# Designing a minibinder against a DUF3558 protein

The surface covered by the binder lay mostly across the β-strands of a DUF3558 domain-containing protein from *Labedaea rhizosphaerae*, with helices and loops at its edges. It mixed exposed valines and leucines with glutamines, arginines and acidic side chains.

Target sequence, possibly one domain of the protein: MSACSFGANGSGFRVHDVPGCMLTAAEVTRQSGLSMSSAVDAGAHTALPDGERLCVYSGPGRERVSVQVMLTDHDGAFAEQRKQLSTASDVSSVEVGDEAARGVTIRDFGSRITIVARVGAGYLRVDVDAPYALGTSAPVRAEHLANACVEAMTA

Starting binder, 68 residues: MKEKLYIIRYGGKVYTVPEDDVSYRENSNYIVFIIYDGADVNFIYIDKSKGKITRMVLEDDILHIYIE

Modelled complex:
């Protein structure tokens, strides 16, 4: 069996249980650069699959961030969602978790940035939406946000 | 009117919201709707082994989604 990493003599990411909203609205604001005024834990409102977490953050200008976690990716969500992302947007590889892709979707009235990542045995998806054109730093800020989520789910 | 509305019907509830206030994602096992209705956020999680979208029809720039 291959090891997760030999270069630094470290191991791969190890995901632990997390609350539905791993980050506060203030932390998402700092990382995304979009003002978030609320955080809503989907698990408090509906039953989610075992090991799944979903948090939605909203800003006063209809800015939205969603953070979805699967503690273990039993169903191949990373592969499936990466493929869907590649057909719908400009996609690049990014440094998040073990493997990740970032897509930017331009809409008539705004922008969406999606990052999907494999993190150990788990899965992370971050969506950043606004009803206006996001600045050129927004893709990098979304990547920073996703890395903050990886830190939270593996700390 | 060119801005599309979604009317989503699930569990005896009806959500009438602009297209841009609905986030949708799907895989082999489930469908998730995230519905932004003003300050409220509503979630519809559909386990495909137990439920499904039974009808989806576009009429007069309104997308009608029926979920069991």
């Amino acid at each position: 069996m291959s090891a997760c990493s030999f270069g630094a003599n470290g191991s791969g990411f190890r995901v632990h249980d997390v609350p539905g909203c791993m980050l506060t609205a203030a932390e998402v604001t700092r990382q995304s650069g979009l003002s978030m005024s609320s955080a809503v834990d989907a698990g408090a409102h509906t039953a989610l699959p075992d090991g799944e977490r979903l948090c939605v953050y909203s800003g006063p200008g209809r800015e939205r961030v969603s953070v979805q976690v699967m503690l273990t990716d039993h169903d191949g969500a990373f592969a499936e969602q990466r493929k869907q992302l590649s057909t719908a947007s400009d996609v690049s590889s990014v440094e998040v978790g073990d493997e990740a892709a970032r897509g930017v979707t331009i809409r008539d009235f705004g922008s969406r940035i999606t990052i999907v990542a494999r993190v150990g045995a788990g899965y992370l998806r971050v969506d950043v939406d606004a009803p206006y054109a996001l600045g050129t730093s927004a893709p990098v800020r979304a990547e920073h946000l996703a890395n903050a989520c990886v830190e939270a789910m593996t700390a | 009117m060119k801005e599309k509305l979604y009317i989503i019907r699930y569990g005896g509830k009806v959500y009438t919201v602009p297209e841009d206030d609905v986030s949708y994602r799907e895989n082999s096992n489930y469908i998730v709707f995230i519905i932004y209705d003003g300050a409220d956020v509503n979630f519809i999680y559909i386990d495909k082994s137990k439920g499904k979208i039974t009808r989806m029809v576009l009429e007069d720039d309104i997308l009608h989604i029926y979920i069991e």

Every structure and outcome here was computed, and none was confirmed by experiment. In each round, a script mutated the best binder so far, the incumbent, and the variant was compared with it.

## Round 1: I34K+V41K

I34K+V41K ranked far worse than the starting design, and the complex could not be modelled reliably. Binder I34, on strand 4, had rested against target L54 and V56, while binder V41, on strand 5, met target V40. Lysine probably suited this greasy patch poorly because burying a charge is costly, though either mutation could have been responsible.

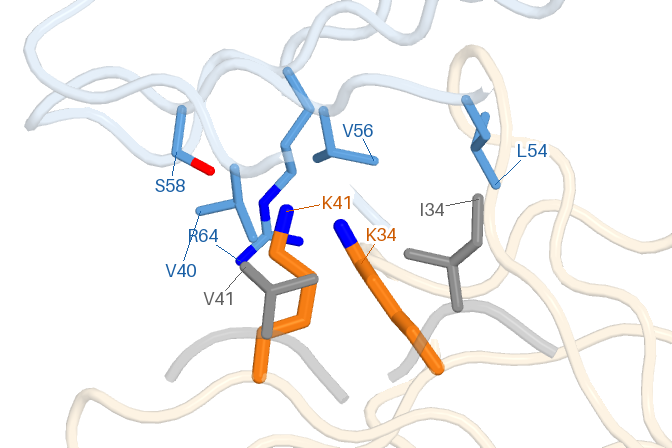
I34K+V41K laid onto the earlier pose near target V40, L54 and V56, with old side chains gray, new ones orange and target residues blue. Throughout, dashed lines are the polar contacts of just the one model drawn; a bond that most other predictions lack is treated as absent in the text.

## Round 2: R25Y+S28H

With R25Y+S28H, predicted affinity fell. Binder R25, on strand 3, had hydrogen-bonded to target S66 and Q68 and formed a salt bridge with D127, despite lying against the like-charged R125. Tyrosine merely packed against target L54 and R125. In the following loop, histidine touched target E80 without the hydrogen bonds that serine had made. Both positions thus traded polar pairing for simple contact, a plausible cause of the drop.

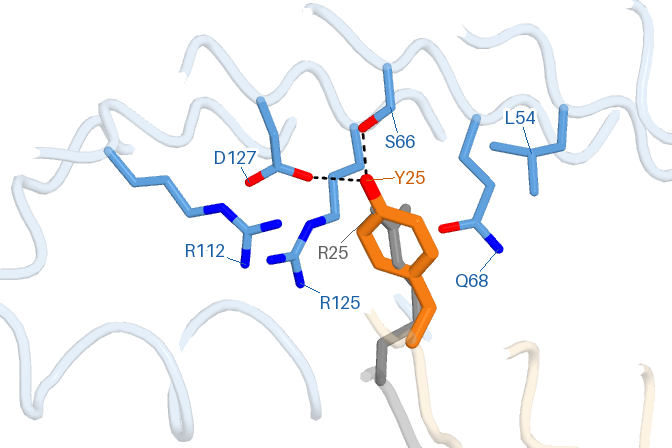
R25Y beside target L54, S66, Q68, R125 and D127.

## Round 3: N29K

N29K ranked better and became the incumbent. The loop asparagine had hydrogen-bonded to target D75; lysine lay against the same aspartate and formed a salt bridge. Charge pairing probably explained the gain, although binder Y45 also picked up a hydrogen bond to target E52.

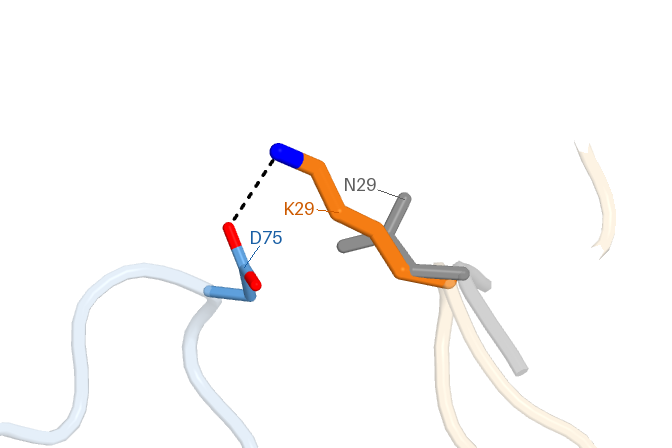
N29K beside target D75.

## Round 4: S23W+Y45H

Predicted affinity fell for S23W+Y45H. On strand 3, serine had only grazed target R112, whereas tryptophan spread over R64, V65, S66, R112 and D127 and hydrogen-bonded to D129. On strand 5, the shorter histidine kept tyrosine's contacts with target L48 and P49 but lost L54 and the hydrogen bond to E52. That loss may have outweighed the new contacts, or tryptophan may itself have been unwelcome among so many charges.

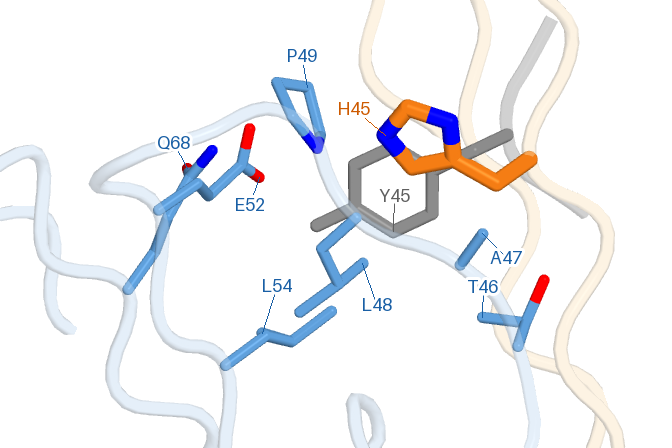
Y45H near target L48, P49, E52 and L54.

## Round 5: R25L+Y36F

R25L+Y36F ranked far worse. Leucine touched target L54, Q68 and R125 but could not replace arginine's hydrogen bonds or salt bridge. Phenylalanine, on strand 4, sat against target V56 and R64 just as tyrosine had. Elsewhere, binder E26 lost its backbone bond to target Q84, and binder Y45 its bond to E52. The contacts cast more suspicion on R25L, without isolating it.

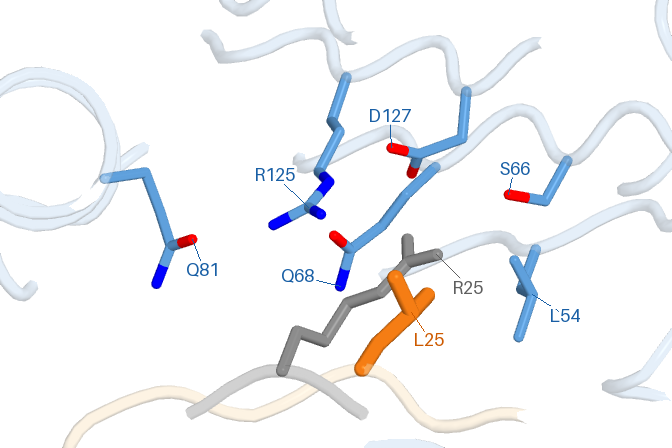
R25L among target L54, S66, Q68, R125 and D127.

## Round 6: K29R+F43W

For K29R+F43W, predicted affinity fell sharply, and no dependable pose emerged. Binder F43, on strand 5, had nestled among target V40, A42, H45, L54 and V56. Arginine preserved the charge that had paired with target D75, so an oversized tryptophan seemed the likelier problem, though neither was tested alone.

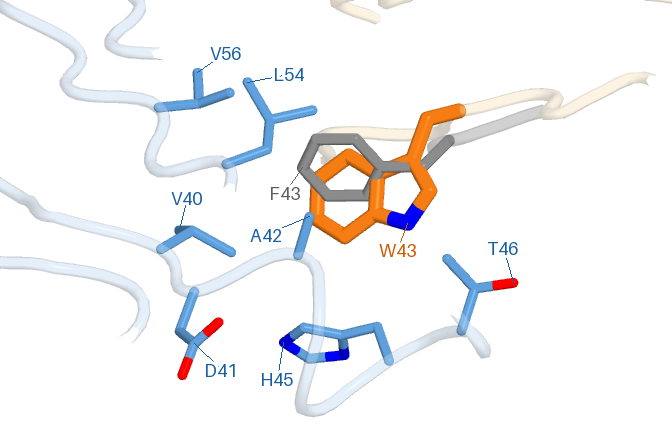
F43W near target V40, A42, H45, L54 and V56.

## Round 7: N27L

N27L ranked worse. The loop asparagine had only skirted target M70, A77, E80 and Q81. Leucine instead met target L48 and E52 in a shifted pose, in which binder R25 lost its bond to target Q68 and the binder's E26 backbone let go of Q81 and Q84. The new packing apparently did not repay those losses.

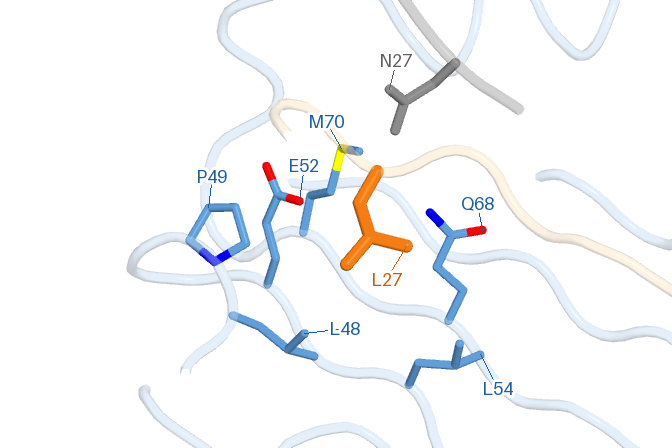
N27L near target L48 and E52, with the old binder laid onto the new pose.

## Round 8: K29S

K29S lowered predicted affinity. Serine hydrogen-bonded to target D75, much as the original asparagine had, but gave up lysine's salt bridge and packing. This supported the idea that the aspartate favored a charged partner over a neutral donor.

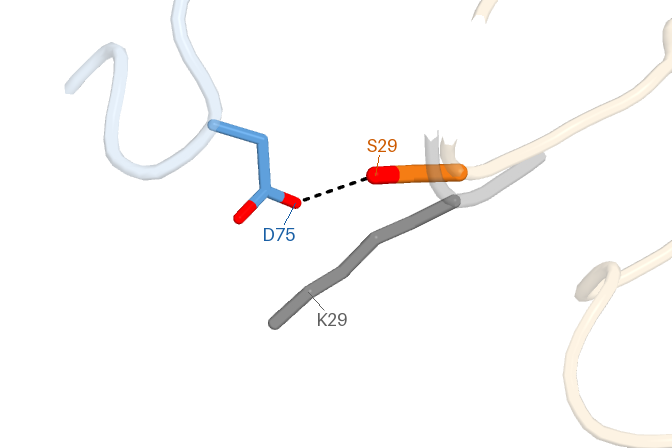
K29S beside target D75.

## Round 9: N27H+K29Y

The pair N27H+K29Y ranked worse. Histidine engaged the target more than asparagine had, bonding to Q68 and leaning on Q81. Tyrosine still touched target D75 but offered no positive charge. The missing salt bridge was a reasonable explanation, although histidine's own effect remained unknown.

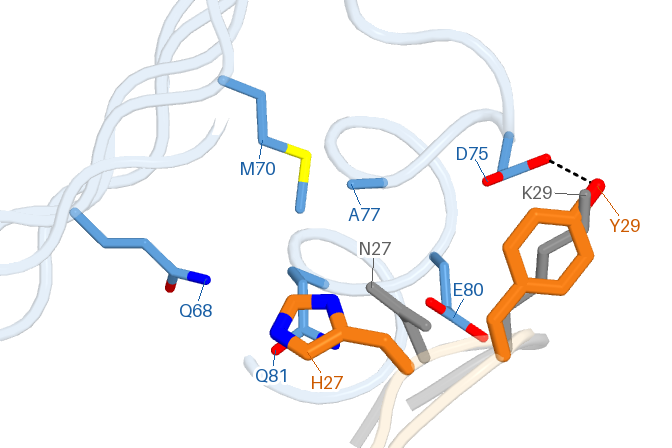
N27H+K29Y near target Q68, D75 and Q81.

## Round 10: V41L+Y45F

V41L+Y45F sent predicted affinity steeply down and left the binder's placement uncertain. Binder V41 had only brushed target V40, while binder Y45 had covered target L48, P49 and L54 and bonded to E52. Phenylalanine lacks the hydroxyl for that bond, and leucine favors β-strands less than valine does; either might have mattered.

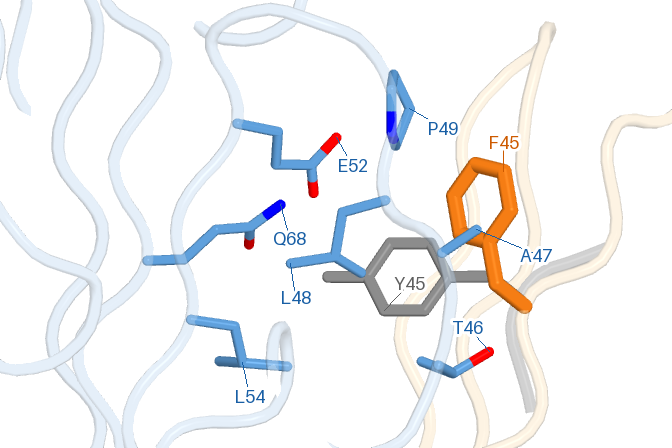
Y45F near target L48, P49, E52 and L54.

## Round 11: D20N+Y36F

D20N+Y36F ranked better, and both mutations joined N29K in the incumbent. The loop aspartate had made little contact with target R64 and F109. Asparagine, which can donate hydrogen bonds, bonded to the backbone of target F109 and rested on P131. Phenylalanine retained tyrosine's contacts with target V56 and R64, and the binder's V22 backbone gained a bond to target R112. The visible changes clustered around position 20, but the credit belonged to the pair.

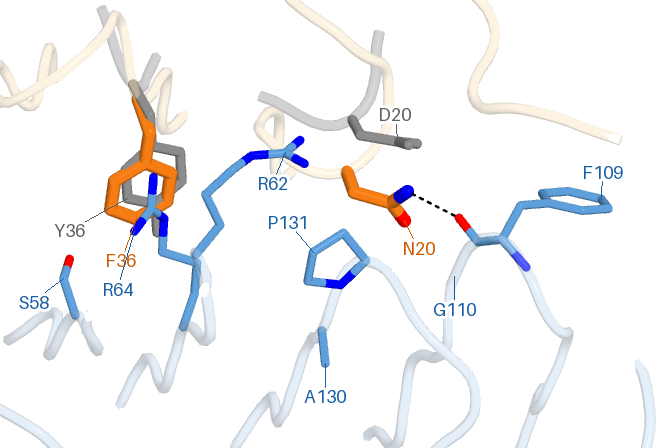
D20N+Y36F near target R64, F109 and P131.

## Round 12: E19D

With E19D, predicted affinity fell a long way. The loop glutamate had formed a salt bridge with target R107. Aspartate kept it and added a backbone hydrogen bond, and binder N20 also bonded to R107. The contacts did not explain this outcome.

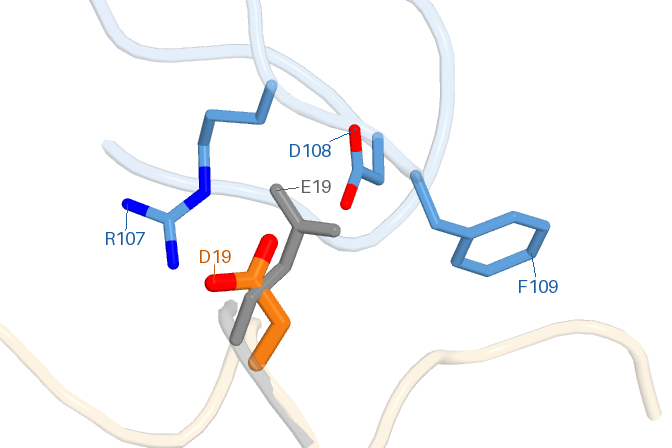
E19D near target R107, D108 and F109.

## Round 13: S28K

S28K ranked about level with the incumbent and was not kept. By now this loop serine made only glancing contact with target D75, and lysine did likewise. Without a salt bridge, the extra charge seemed to add nothing.

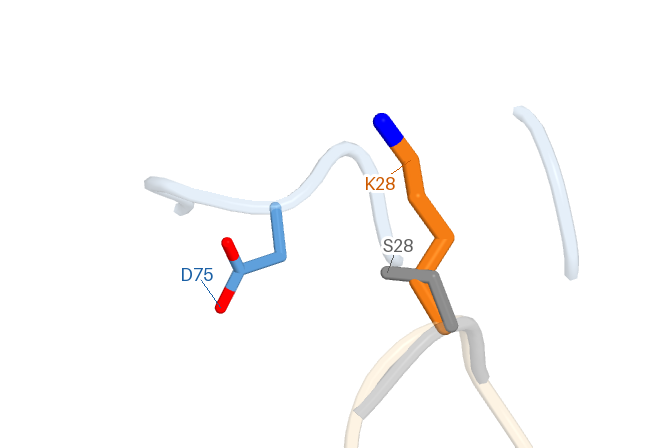
S28K near target D75.

## Round 14: Y24V

Y24V ranked worse. The strand 3 tyrosine had scarcely reached target R125, and valine made no consistent target contact. However, binder N20 lost target P131, and binder V22 its backbone bond to R112. The ring may have helped indirectly, by holding this stretch of the binder in place.

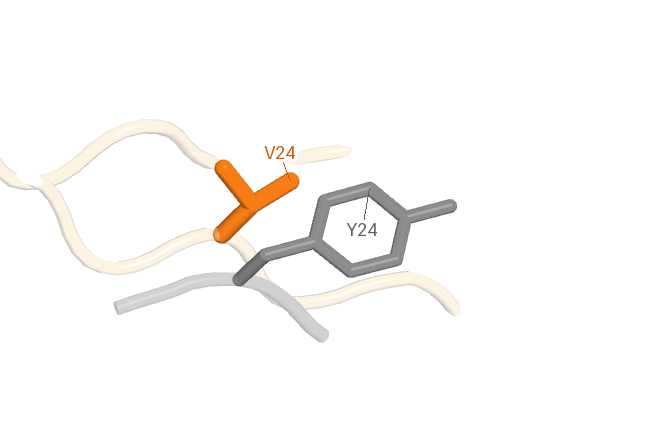
Y24V, with no target residue close enough to be drawn.

## Round 15: R25D+F36L

Predicted affinity fell heavily with R25D+F36L, and the model found no convincing pose. Aspartate reversed the charge that had paired with target D127, while leucine removed the ring lying on target V56 and R64. Repulsion, poorer packing or both could have caused the drop.

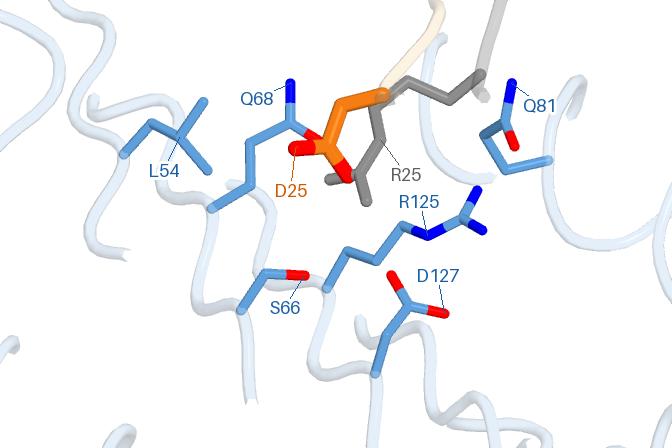
R25D near target S66, Q68, R125 and D127.

## Round 16: S23M+R25L

S23M+R25L ranked worse. Methionine reached target R64, where serine had only grazed R112. Leucine again touched target L54, Q68 and R125 at the expense of arginine's polar network. As in round 5, binder E26 lost its bond to target Q84 and binder I34 slipped off L54, suggesting that R25 also steadied other parts of the interface.

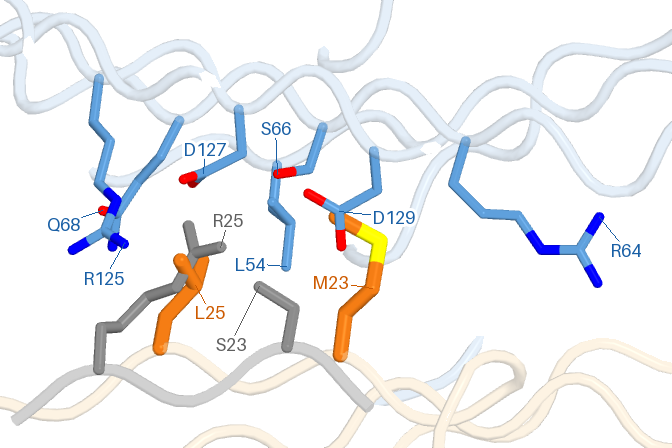
S23M+R25L near target R64, S66, Q68, R125 and D127.

## Round 17: E26I

Under E26I, predicted affinity fell. This strand 3 residue had bonded through its backbone to target Q81 and Q84, and isoleucine kept only Q84. Binder N20 also lost its bond to the target's F109 backbone. A β-branched side chain may have nudged the strand, disturbing contacts made by the main chain.

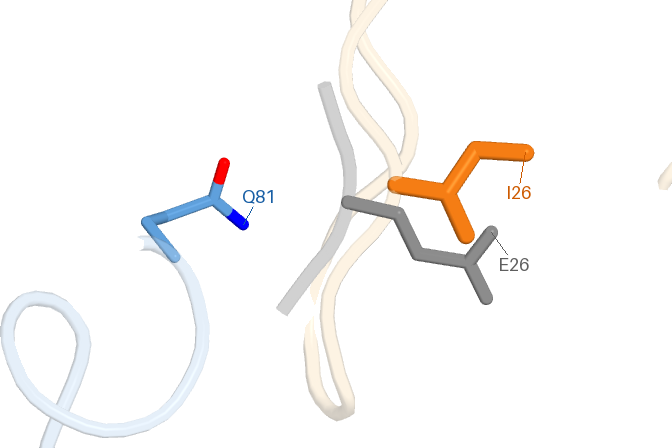
E26I beside target Q81.

## Round 18: S23M

S23M alone left predicted affinity essentially unchanged and was not adopted. Methionine added packing against target R64 and S66, while binder V22 lost its bond to target R112, perhaps an even trade. This pointed to R25L as the cause of the drop in round 16.

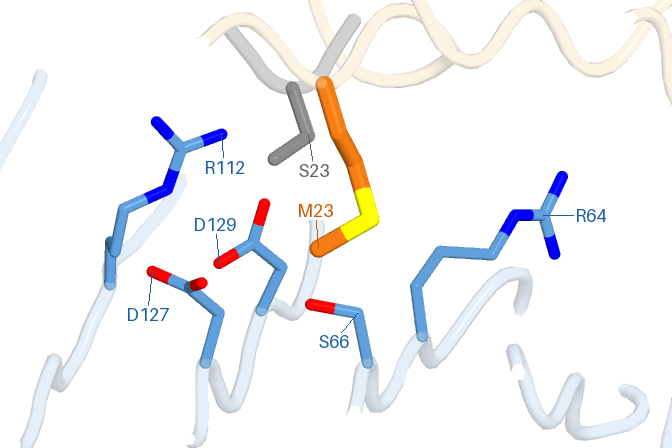
S23M near target R64, S66 and R112.

## Round 19: Y45F

Y45F by itself ranked worse. Like histidine earlier, phenylalanine stayed on target L48 and P49 but lost E52 and L54, so tyrosine's hydroxyl probably anchored the ring. The fall was smaller than in round 10, hinting that V41L had contributed there, although the incumbents differed.

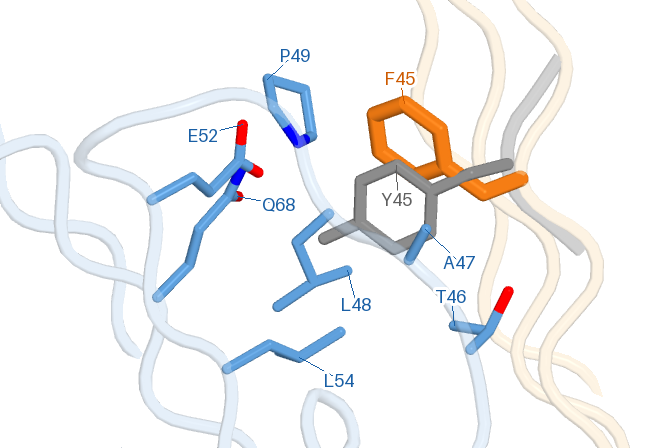
Y45F beside target L48, P49, E52 and L54.

## The resulting design

The best design carried D20N+N29K+Y36F. It ranked far better than the start, with a confidently predicted interface.

Final sequence: MKEKLYIIRYGGKVYTVPENDVSYRENSKYIVFIIFDGADVNFIYIDKSKGKITRMVLEDDILHIYIE

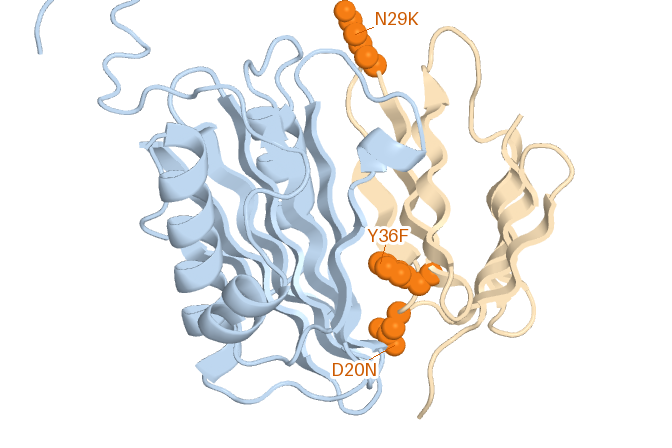
The final complex, with the target pale blue, the binder pale orange and the side chains that differ from the start as orange spheres.

## What this target wants

The predictions favored a hydrophobic core of binder I34, F36, V41 and F43 over target V40, L54 and V56. Variants that put lysine there, or resized these side chains, ranked far worse, though all carried paired mutations.

Around that core, they favored specific polar partners: binder R25 for target S66, Q68 and D127; lysine at binder position 29 for target D75; tyrosine at 45 for target E52; and glutamate rather than aspartate at 19 for target R107. Asparagine at 20, bonding to the target's F109 backbone, was favored together with F36.

The predictions also favored retaining binder Y24, E26 and N27, whose replacement alone disturbed contacts elsewhere. Extra bulk at binder position 23 or charge at 28 brought no predicted gain, and the main thing to avoid was trading a hydrogen bond or salt bridge for packing alone.